An antibody Fv against a MerR-type helix-turn-helix protein

The starting design is an antibody Fv that sits across a mostly helical face of its target, an HTH merR-type domain-containing protein from Actinomycetes. All structures and outcomes here are predictions from a structural model, plausible but untested by experiment.

Target sequence: MTEDALPRSARGVYGISVMSELSGIAPQTLRLYERRGLLTPSRTDGGVRRYSDDDLRRLERISELVAQGVNLAGIARILDLENRNSQLEFDNTQLQSDNAKLKAGRKRASGATAGKKGRRDHGGGREDPAG

Starting design: VH: EVQLQQSGAELVKPGASVKLSCTASGFDLSRASIHWVKQRPEQGLEWIGRIIAVIDRTKYDPKFQGKATITADTSSNTAYLQLSSLTSEDTAVYYCARLSTLSYWGQGTTLTVSS VL: DIVLTQSQKFMSTSVGDRVSVTCKASQNAFFNLAWYQQKPGQSPKALIYSADTRASGVPDRFTGSGSGTDFTLTISNVQSEDLAEYFCQQTLLPPITFGGGTKLEIK

Structure prediction before any mutation:
Amino acid sequence: MTEDALPRSARGVYGISVMSELSGIAPQTLRLYERRGLLTPSRTDGGVRRYSDDDLRRLERISELVAQGVNLAGIARILDLENRNSQLEFDNTQLQSDNAKLKAGRKRASGATAGKKGRRDHGGGREDPAG
Amino acid sequence: EVQLQQSGAELVKPGASVKLSCTASGFDLSRASIHWVKQRPEQGLEWIGRIIAVIDRTKYDPKFQGKATITADTSSNTAYLQLSSLTSEDTAVYYCARLSTLSYWGQGTTLTVSS
Amino acid sequence: DIVLTQSQKFMSTSVGDRVSVTCKASQNAFFNLAWYQQKPGQSPKALIYSADTRASGVPDRFTGSGSGTDFTLTISNVQSEDLAEYFCQQTLLPPITFGGGTKLEIK
Repeated sequence: MTEDALPRSARGVYGISVMSELSGIAPQTLRLYERRGLLTPSRTDGGVRRYSDDDLRRLERISELVAQGVNLAGIARILDLENRNSQLEFDNTQLQSDNAKLKAGRKRASGATAGKKGRRDHGGGREDPAG
Repeated sequence: EVQLQQSGAELVKPGASVKLSCTASGFDLSRASIHWVKQRPEQGLEWIGRIIAVIDRTKYDPKFQGKATITADTSSNTAYLQLSSLTSEDTAVYYCARLSTLSYWGQGTTLTVSS
Repeated sequence: DIVLTQSQKFMSTSVGDRVSVTCKASQNAFFNLAWYQQKPGQSPKALIYSADTRASGVPDRFTGSGSGTDFTLTISNVQSEDLAEYFCQQTLLPPITFGGGTKLEIK
């Protein structure tokens, strides 16, 4: 629905014939790679395949692995592991960002508490201004 | 309707560089890869490399790494082949081409490297 | 690299004959094989793509067959204008490779 939610590189914009022209790979072979789970192009509402720039880069990776003698089952496994690694790297970066926000929040809270420290009510002092 | 028009013949000295051009008509470079192929007399066809302009990705035969540089300008619908440090071994006809299910070849550019 | 071998460098024939040009790939190319005709002084002209699909404007006497590693271009009812060199080419894996060519001569 919302193409604006996807990066440009992930938007399906190429039909199978254009993908074949860009990659040099015959449409029959592109369909084989899809059947084997190596490519997962998006589909229009009418069921027509649409490939993205990311699909094109993935196809180049598939070709590299074929050239190294990896069979299609092994390629599927390697691509899955590469996807999982990318997700873990993204998650790690997000957690590091969240950690930094929590540390900054503690410094602001400590600063507010420190601003109160001369106001303890021992018969005249005051507590926490909020903080 | 699809045509690949290549630049004219070149006569250059050893050690120089040259930049050959290939202008597409009837299609956009954003929709196909462009390949460069060398042909010497009695030597057959040697693939130099290709560019997928839409994602700015090139690939070269290792034999041409450091010798050839392939670029494209999608606004002018033109691909380029630059050859550096020319020697007599670079004397050849150079073709640009689409090499997929819709195969089209330019007319070729003759490069002569002579002292 | 996928090496393409055309075992016959020369073939001699007569008008009206049927000839077959072979191309063997060193590894599975699936259907990613094309055939080209090149006449002296001209750029290559596509005859067949995807192993068996005739390019636009190519006479039906040219047929391609095979898949995987063994491919054949057959020219039936050879004509005098078929005097040329014929190359196979694969597009599956960079570097893109070509056969060494087969020169067809007409007696």

Binder residues carry H: or L: for the heavy or light chain, and target residues have no prefix. Numbering is sequential along each chain.

The heavy chain gathers around Glu21, which forms a salt bridge with H:Arg98 and hydrogen bonds with H:Ser100, H:Thr101 and the backbone of H:Leu102. H:Ser33 bonds to the main chain of Glu21 and Leu22, while basic residues of CDR-H2 pair with Glu60 and Glu64. The light chain covers the loop from Gly24 to Ala26, the helix that follows, and a patch formed by Ser63, Val66 and Ala67. Each design is built on, and compared with, the best so far, called the template.

1. H:R98Y/L:L92F replaces the arginine paired with Glu21 and a leucine that grazes Ile25, Tyr33 and Ser63. Predicted binding is about the same, and the template stays. The salt bridge disappears, while L:Phe92 rests against Val66 and H:Ala32 against Glu21. Either the bridge is dispensable or the new packing offsets its loss.

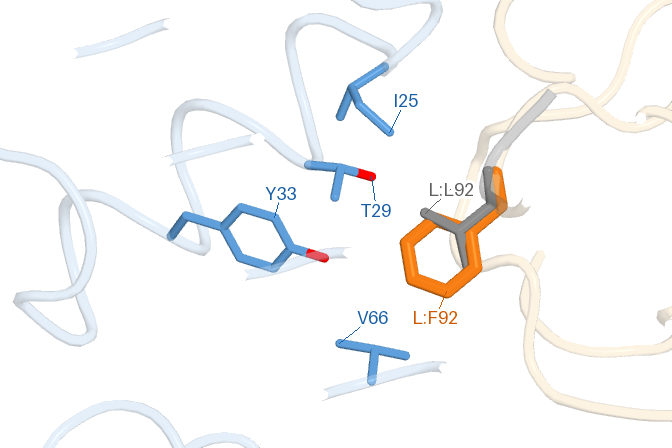
L:L92F beside Ile25, Thr29, Tyr33 and Val66, with the old side chain gray, the new one orange and target residues blue. The close-ups each come from a single predicted structure, whose polar contacts are dashed; the text counts only contacts that most of the models share.

2. H:T101N/L:F30L changes a threonine that bonds to Glu21 and touches Pro27, and a phenylalanine lying against Leu32. The pair is computed to be neutral and is not kept. H:Asn101 bonds to Ser20 and, through its backbone, to Glu21, while L:Leu30 only brushes Thr29 and Tyr33. One small polar residue seems able to stand in for another here.

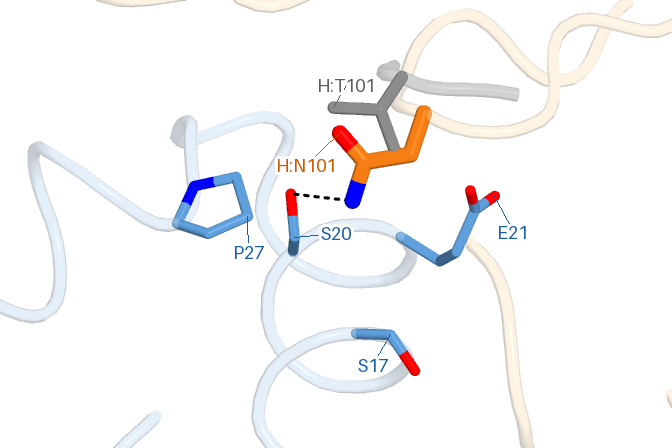
H:T101N with Ser17, Ser20, Glu21 and Pro27.

3. H:S33E/L:F30N alters the serine that holds the backbone of Glu21 and Leu22, along with the ring on Leu32. It is predicted to destabilize the complex severely and is discarded. The Fv cannot be placed reliably, so there are no new contacts to read. Glutamate may be too large so close to the target's main chain, though losing a hydrophobic partner for Leu32 could contribute.

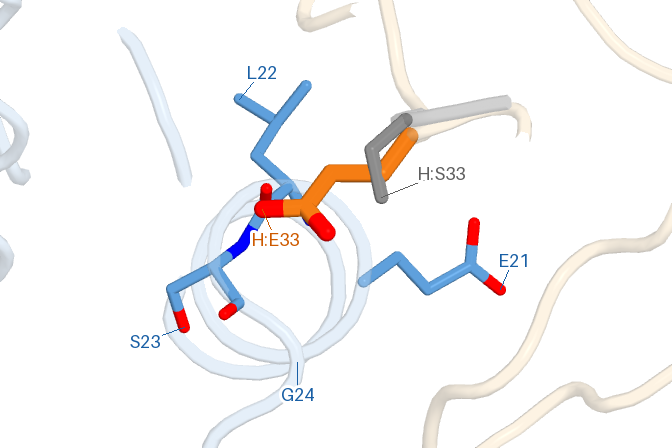
H:S33E with Glu21, Leu22, Ser23 and Gly24.

4. H:R31S/H:A32V exchanges an arginine resting on Val18 and an alanine at the fringe of Glu21 and Leu22. Predicted binding hardly moves, leaving the template in place. H:Val32 now presses against Glu21, but H:Ser31 makes only glancing contacts and H:Ile55 leaves Arg57, so gains and losses may cancel.

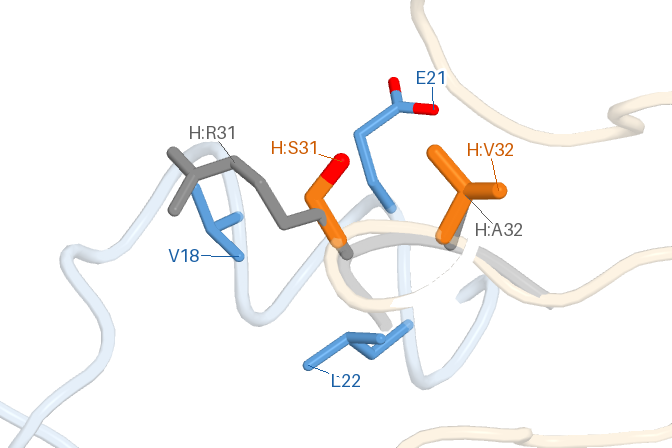
H:R31S/H:A32V near Val18, Glu21 and Leu22.

5. H:A32I/L:S50T enlarges the same alanine and a serine that skims Ala26. The computed stability of the complex is essentially unchanged, and neither mutation is retained. H:Ile32 meets Glu21 and L:Thr50 meets Ala26, but these additions apparently bury too little surface to matter.

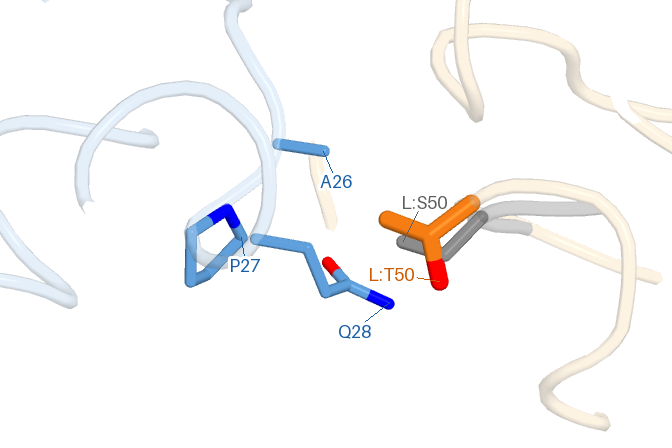
L:S50T beside Ala26, Pro27 and Gln28.

6. H:S33K/H:L102N/L:F31L replaces the backbone-binding serine, a leucine engaged with Glu21 and a phenylalanine lying on Gln28. Predicted binding is far weaker, so the template stands. H:Lys33 holds Leu22 but not Glu21, the other new residues find no stable partner, and H:Thr101 also releases Glu21. The likely cause is this unravelling around Glu21, which cannot be assigned to one mutation.

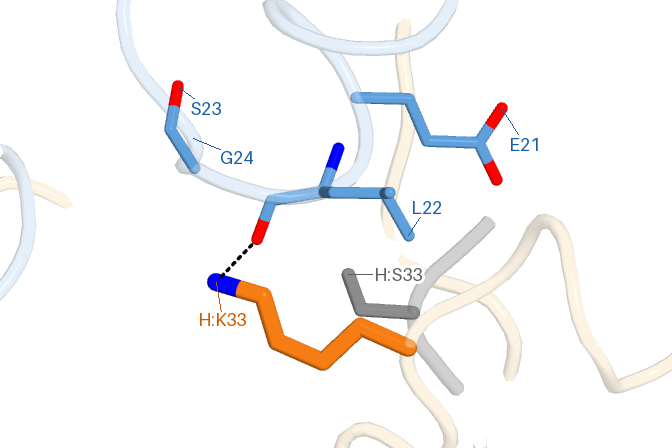
H:S33K against the stretch from Glu21 to Gly24.

7. H:L102Y/L:L93T changes the leucine at Glu21 and another that covers Ser63, Val66 and Ala67. The pair is predicted to stabilize the complex, and this design becomes the template. L:Thr93 preserves the packing and adds a hydrogen bond to the Ser63 backbone, while L:Asp1 and L:Gln27 reach the main chain of Ala67 and Val66, respectively. H:Ile52 also gains Leu56. These contacts may outweigh the disengagement of H:Tyr102 and the loss of bonds to Glu21, Gly24 and Ala26.

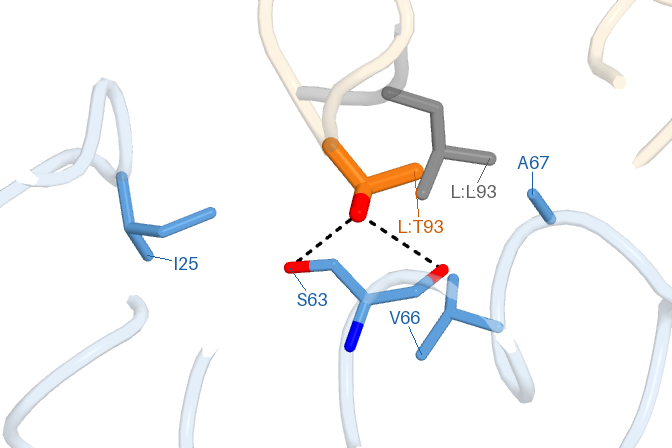
L:L93T with Ile25, Ser63, Val66 and Ala67.

8. L:A29V/L:P94T involves an alanine with no lasting target contact and a proline at the edge of Ser63 and Ala67. No clear change in binding is predicted, and the template is unaltered. The new residues remain just as peripheral, which probably explains the indifference.

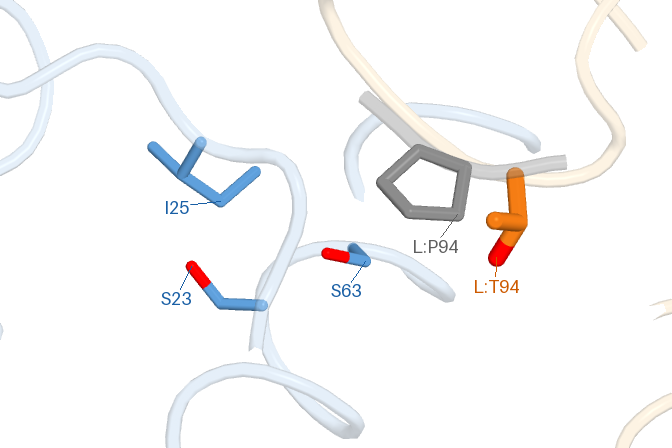
L:P94T near Ser23, Ile25 and Ser63.

9. H:I55E/H:R98W/H:S100A removes an isoleucine lying on Asp53 and Leu56, plus the arginine and serine that bind Glu21. The combination is computed to be unfavorable and is dropped. The Fv shifts, and H:Glu55 pairs with Arg57 but sits near the like charge of Asp53. H:Trp98 finds no partner, and H:Ala100 bonds to Glu21 only backbone to backbone. Since design 1 tolerates losing H:Arg98, charge repulsion and lost packing at Val18 and Leu22 are plausible causes.

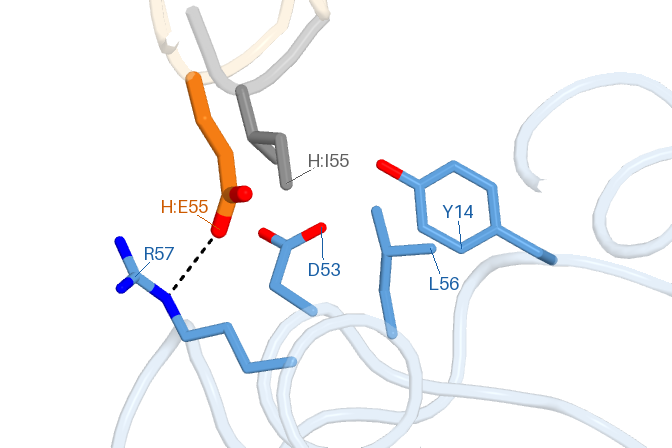
H:I55E among Tyr14, Asp53, Leu56 and Arg57.

10. H:S33L/L:T93H substitutes the serine bonded to the backbone of Glu21 and Leu22 and the threonine bonded to that of Ser63. This is predicted to diminish binding sharply, and the template remains. Both new side chains still touch the target, but their hydrogen bonds vanish, as do those from L:Asp1 and L:Gln27. Bulk seems a poor substitute for a small hydroxyl group near the main chain.

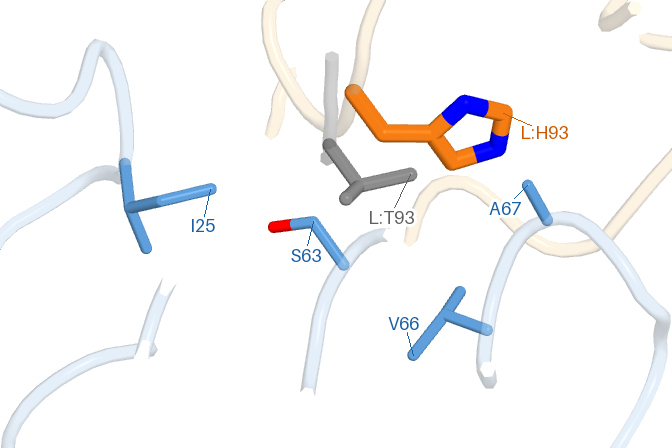
L:T93H with Ile25, Ser63, Val66 and Ala67.

11. H:S30T/L:A55H/L:P94L changes a serine grazing Leu22, an alanine without a regular partner, and the proline near Ser63 and Ala67. Predicted binding is level with the template, which is retained. None of the new residues engages firmly. Hydrogen bonds appear at Ser20, Gly24 and Ala26 and disappear at Ser63 and Ala67, apparently an even trade.

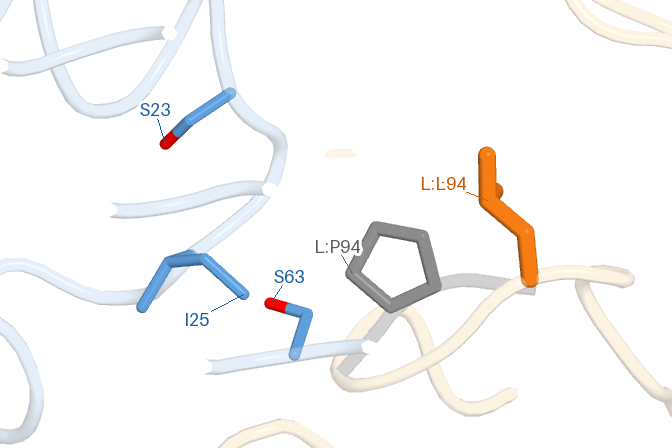
L:P94L near Ser23, Ile25 and Ser63.

12. H:R31E/L:N32H reverses the charge of the residue on Val18 and replaces an asparagine lightly touching Ala26 and Thr29. The mutations are predicted to destabilize the complex and are left behind. The Fv docks differently, with the H:Glu31 backbone bonding to Ser17 and L:His32 skimming Ser23 and Ser63. An acid may be unwelcome near Glu21, but the rearrangement obscures the cause.

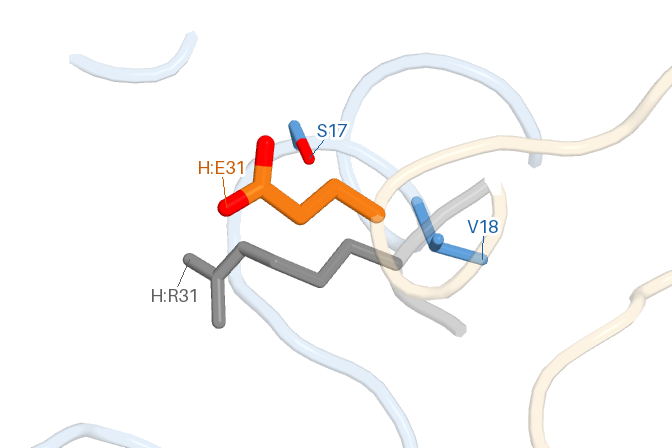
H:R31E with Ser17 and Val18, the old binder superimposed on the new pose.

13. H:I52M/H:V54L reshapes two branched residues that lie against Leu22, the isoleucine also touching Leu56. Predicted binding is weaker, and the template holds. H:Met52 keeps only Leu56, H:Leu54 turns to Tyr14, and H:Ser33 loses a bond to the Glu21 backbone. Both replacements are hydrophobic, which suggests that shape matters around Leu22.

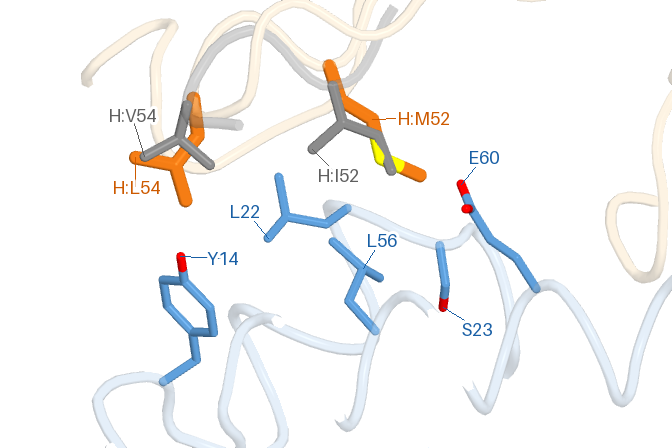
H:I52M/H:V54L with Tyr14, Leu22, Ser23, Leu56 and Glu60.

14. H:R57S/H:S100M replaces an arginine that pairs with Glu60 but lies close to the target's Arg57, and a serine bonded to Glu21. Together they are predicted to boost binding, and both enter the template. H:Ser57 hydrogen-bonds to Glu60, H:Met100 lies across Glu21 and Gly24, and the H:Tyr102 backbone reaches Glu21, although H:Ser33 loses its main-chain bond there. Relief of repulsion and added packing are both reasonable explanations, and they cannot be separated.

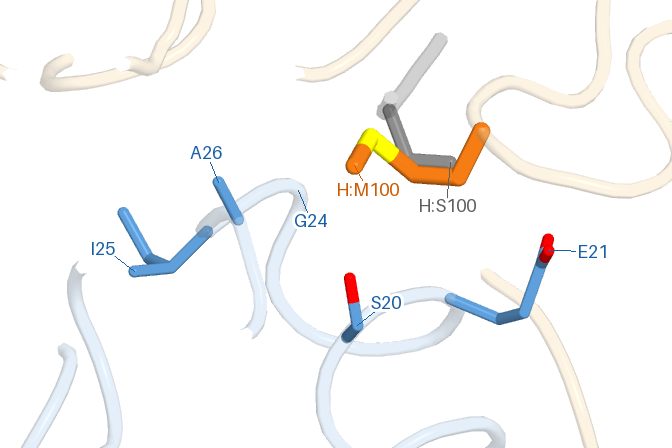
H:S100M with Ser20, Glu21, Gly24, Ile25 and Ala26.

15. H:V54G/L:S50V removes a valine now loosely touching Tyr14, Leu22, Asp53 and Leu56, and a serine whose backbone bonds to Gln28. The result is computed to be unfavorable and is not carried forward. L:Val50 contacts Ala26, H:Gly54 disengages, and H:Ser33 and H:Tyr102 lose hydrogen bonds around Glu21 and Leu22. Glycine may loosen CDR-H2 and unsettle its neighbors, although the light-chain mutation could share responsibility.

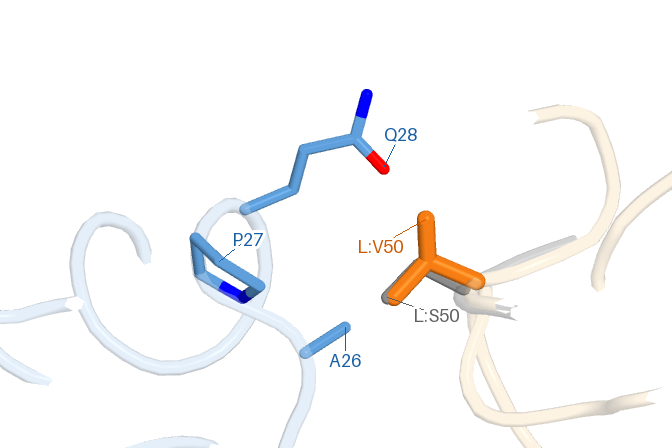
L:S50V beside Ala26, Pro27 and Gln28.

16. H:A32P/L:F30L/L:F31R changes the alanine bordering Glu21 and Leu22, the ring on Leu32 and Leu72, and the ring on Gln28. Predicted binding is stronger, making this the new template. H:Pro32 nestles against Glu21, H:Arg31 forms a salt bridge to it, and H:Ser33 recovers its main-chain bond. L:Leu30 fits against Thr29 and Leu32, while L:Arg31 keeps the Gln28 contact. Proline may hold CDR-H1 in a suitable conformation, but its contribution is not isolated.

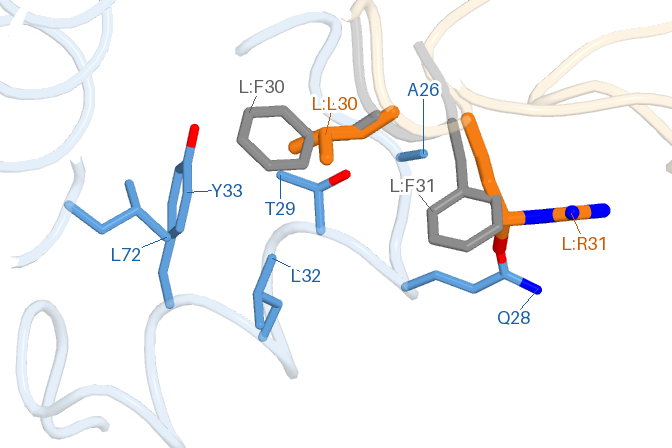
L:F30L/L:F31R with Ala26, Gln28, Thr29, Leu32, Tyr33 and Leu72.

17. H:S33D/L:T91D puts aspartates in place of the serine at Glu21 and Leu22 and a threonine bonded to the Gly24 backbone. It is predicted to diminish binding greatly and is rejected. No dependable docking arrangement emerges. Carboxylates cannot donate hydrogen bonds to backbone carbonyls as hydroxyls do, and Glu21 probably repels the added charge.

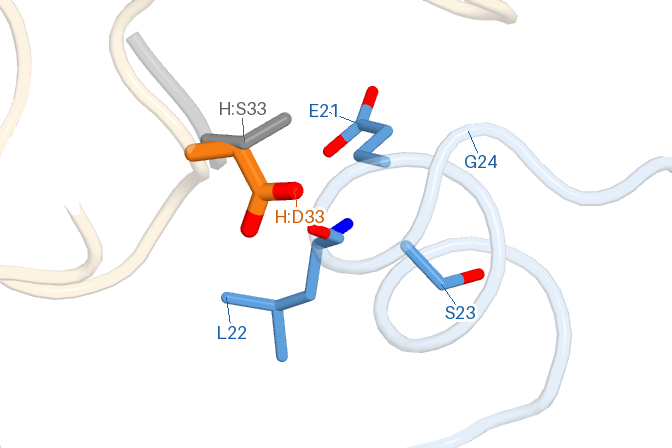
H:S33D with Glu21 through Gly24, the variant superimposed on the earlier design's pose.

The best overall is design 16, whose predicted binding is far stronger than that of the starting Fv and whose interface is modelled with confidence. It carries H:A32P/H:R57S/H:S100M/H:L102Y and L:F30L/L:F31R/L:L93T.

Final design: VH: EVQLQQSGAELVKPGASVKLSCTASGFDLSRPSIHWVKQRPEQGLEWIGRIIAVIDSTKYDPKFQGKATITADTSSNTAYLQLSSLTSEDTAVYYCARLMTYSYWGQGTTLTVSS VL: DIVLTQSQKFMSTSVGDRVSVTCKASQNALRNLAWYQQKPGQSPKALIYSADTRASGVPDRFTGSGSGTDFTLTISNVQSEDLAEYFCQQTLTPPITFGGGTKLEIK

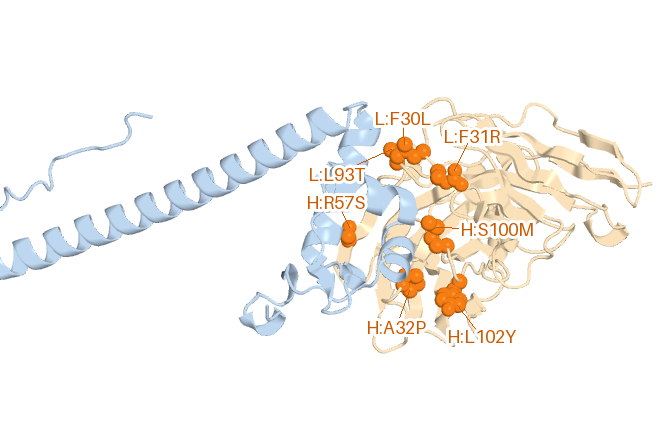
The whole final complex, with the target pale blue, the binder pale orange and side chains that differ from the start as orange spheres.

The predictions favor a binder that encloses Glu21 and Leu22. In the final model, H:Arg31 and H:Arg98 supply positive charge, H:Pro32 and H:Met100 supply nonpolar packing, and the H:Tyr102 backbone adds a hydrogen bond. Small polar side chains suit the exposed main chain: H:Ser33 at Glu21 and Leu22, L:Thr91 at Gly24, and L:Asn32 at Ala26. Every design with a larger residue in place of H:Ser33 has much weaker predicted binding, although each carries other mutations too.

Around this center, the predictions favor branched hydrophobic residues, H:Ile52, H:Val54 and H:Ile55, over Tyr14, Leu22 and Leu56. H:Arg50 and H:Lys59 answer Glu60 and Glu64, with neutral H:Ser57 serving where the target's own arginine is close. On the light chain, L:Leu30 suits Leu32, and compact L:Thr93 suits Val66 and Ala67. The changes to avoid, judging from the combinations tried, are bulk or charge at H:Ser33, acids near Glu21, Gly24 or Asp53, and reshaping the hydrophobic cluster beside Leu22.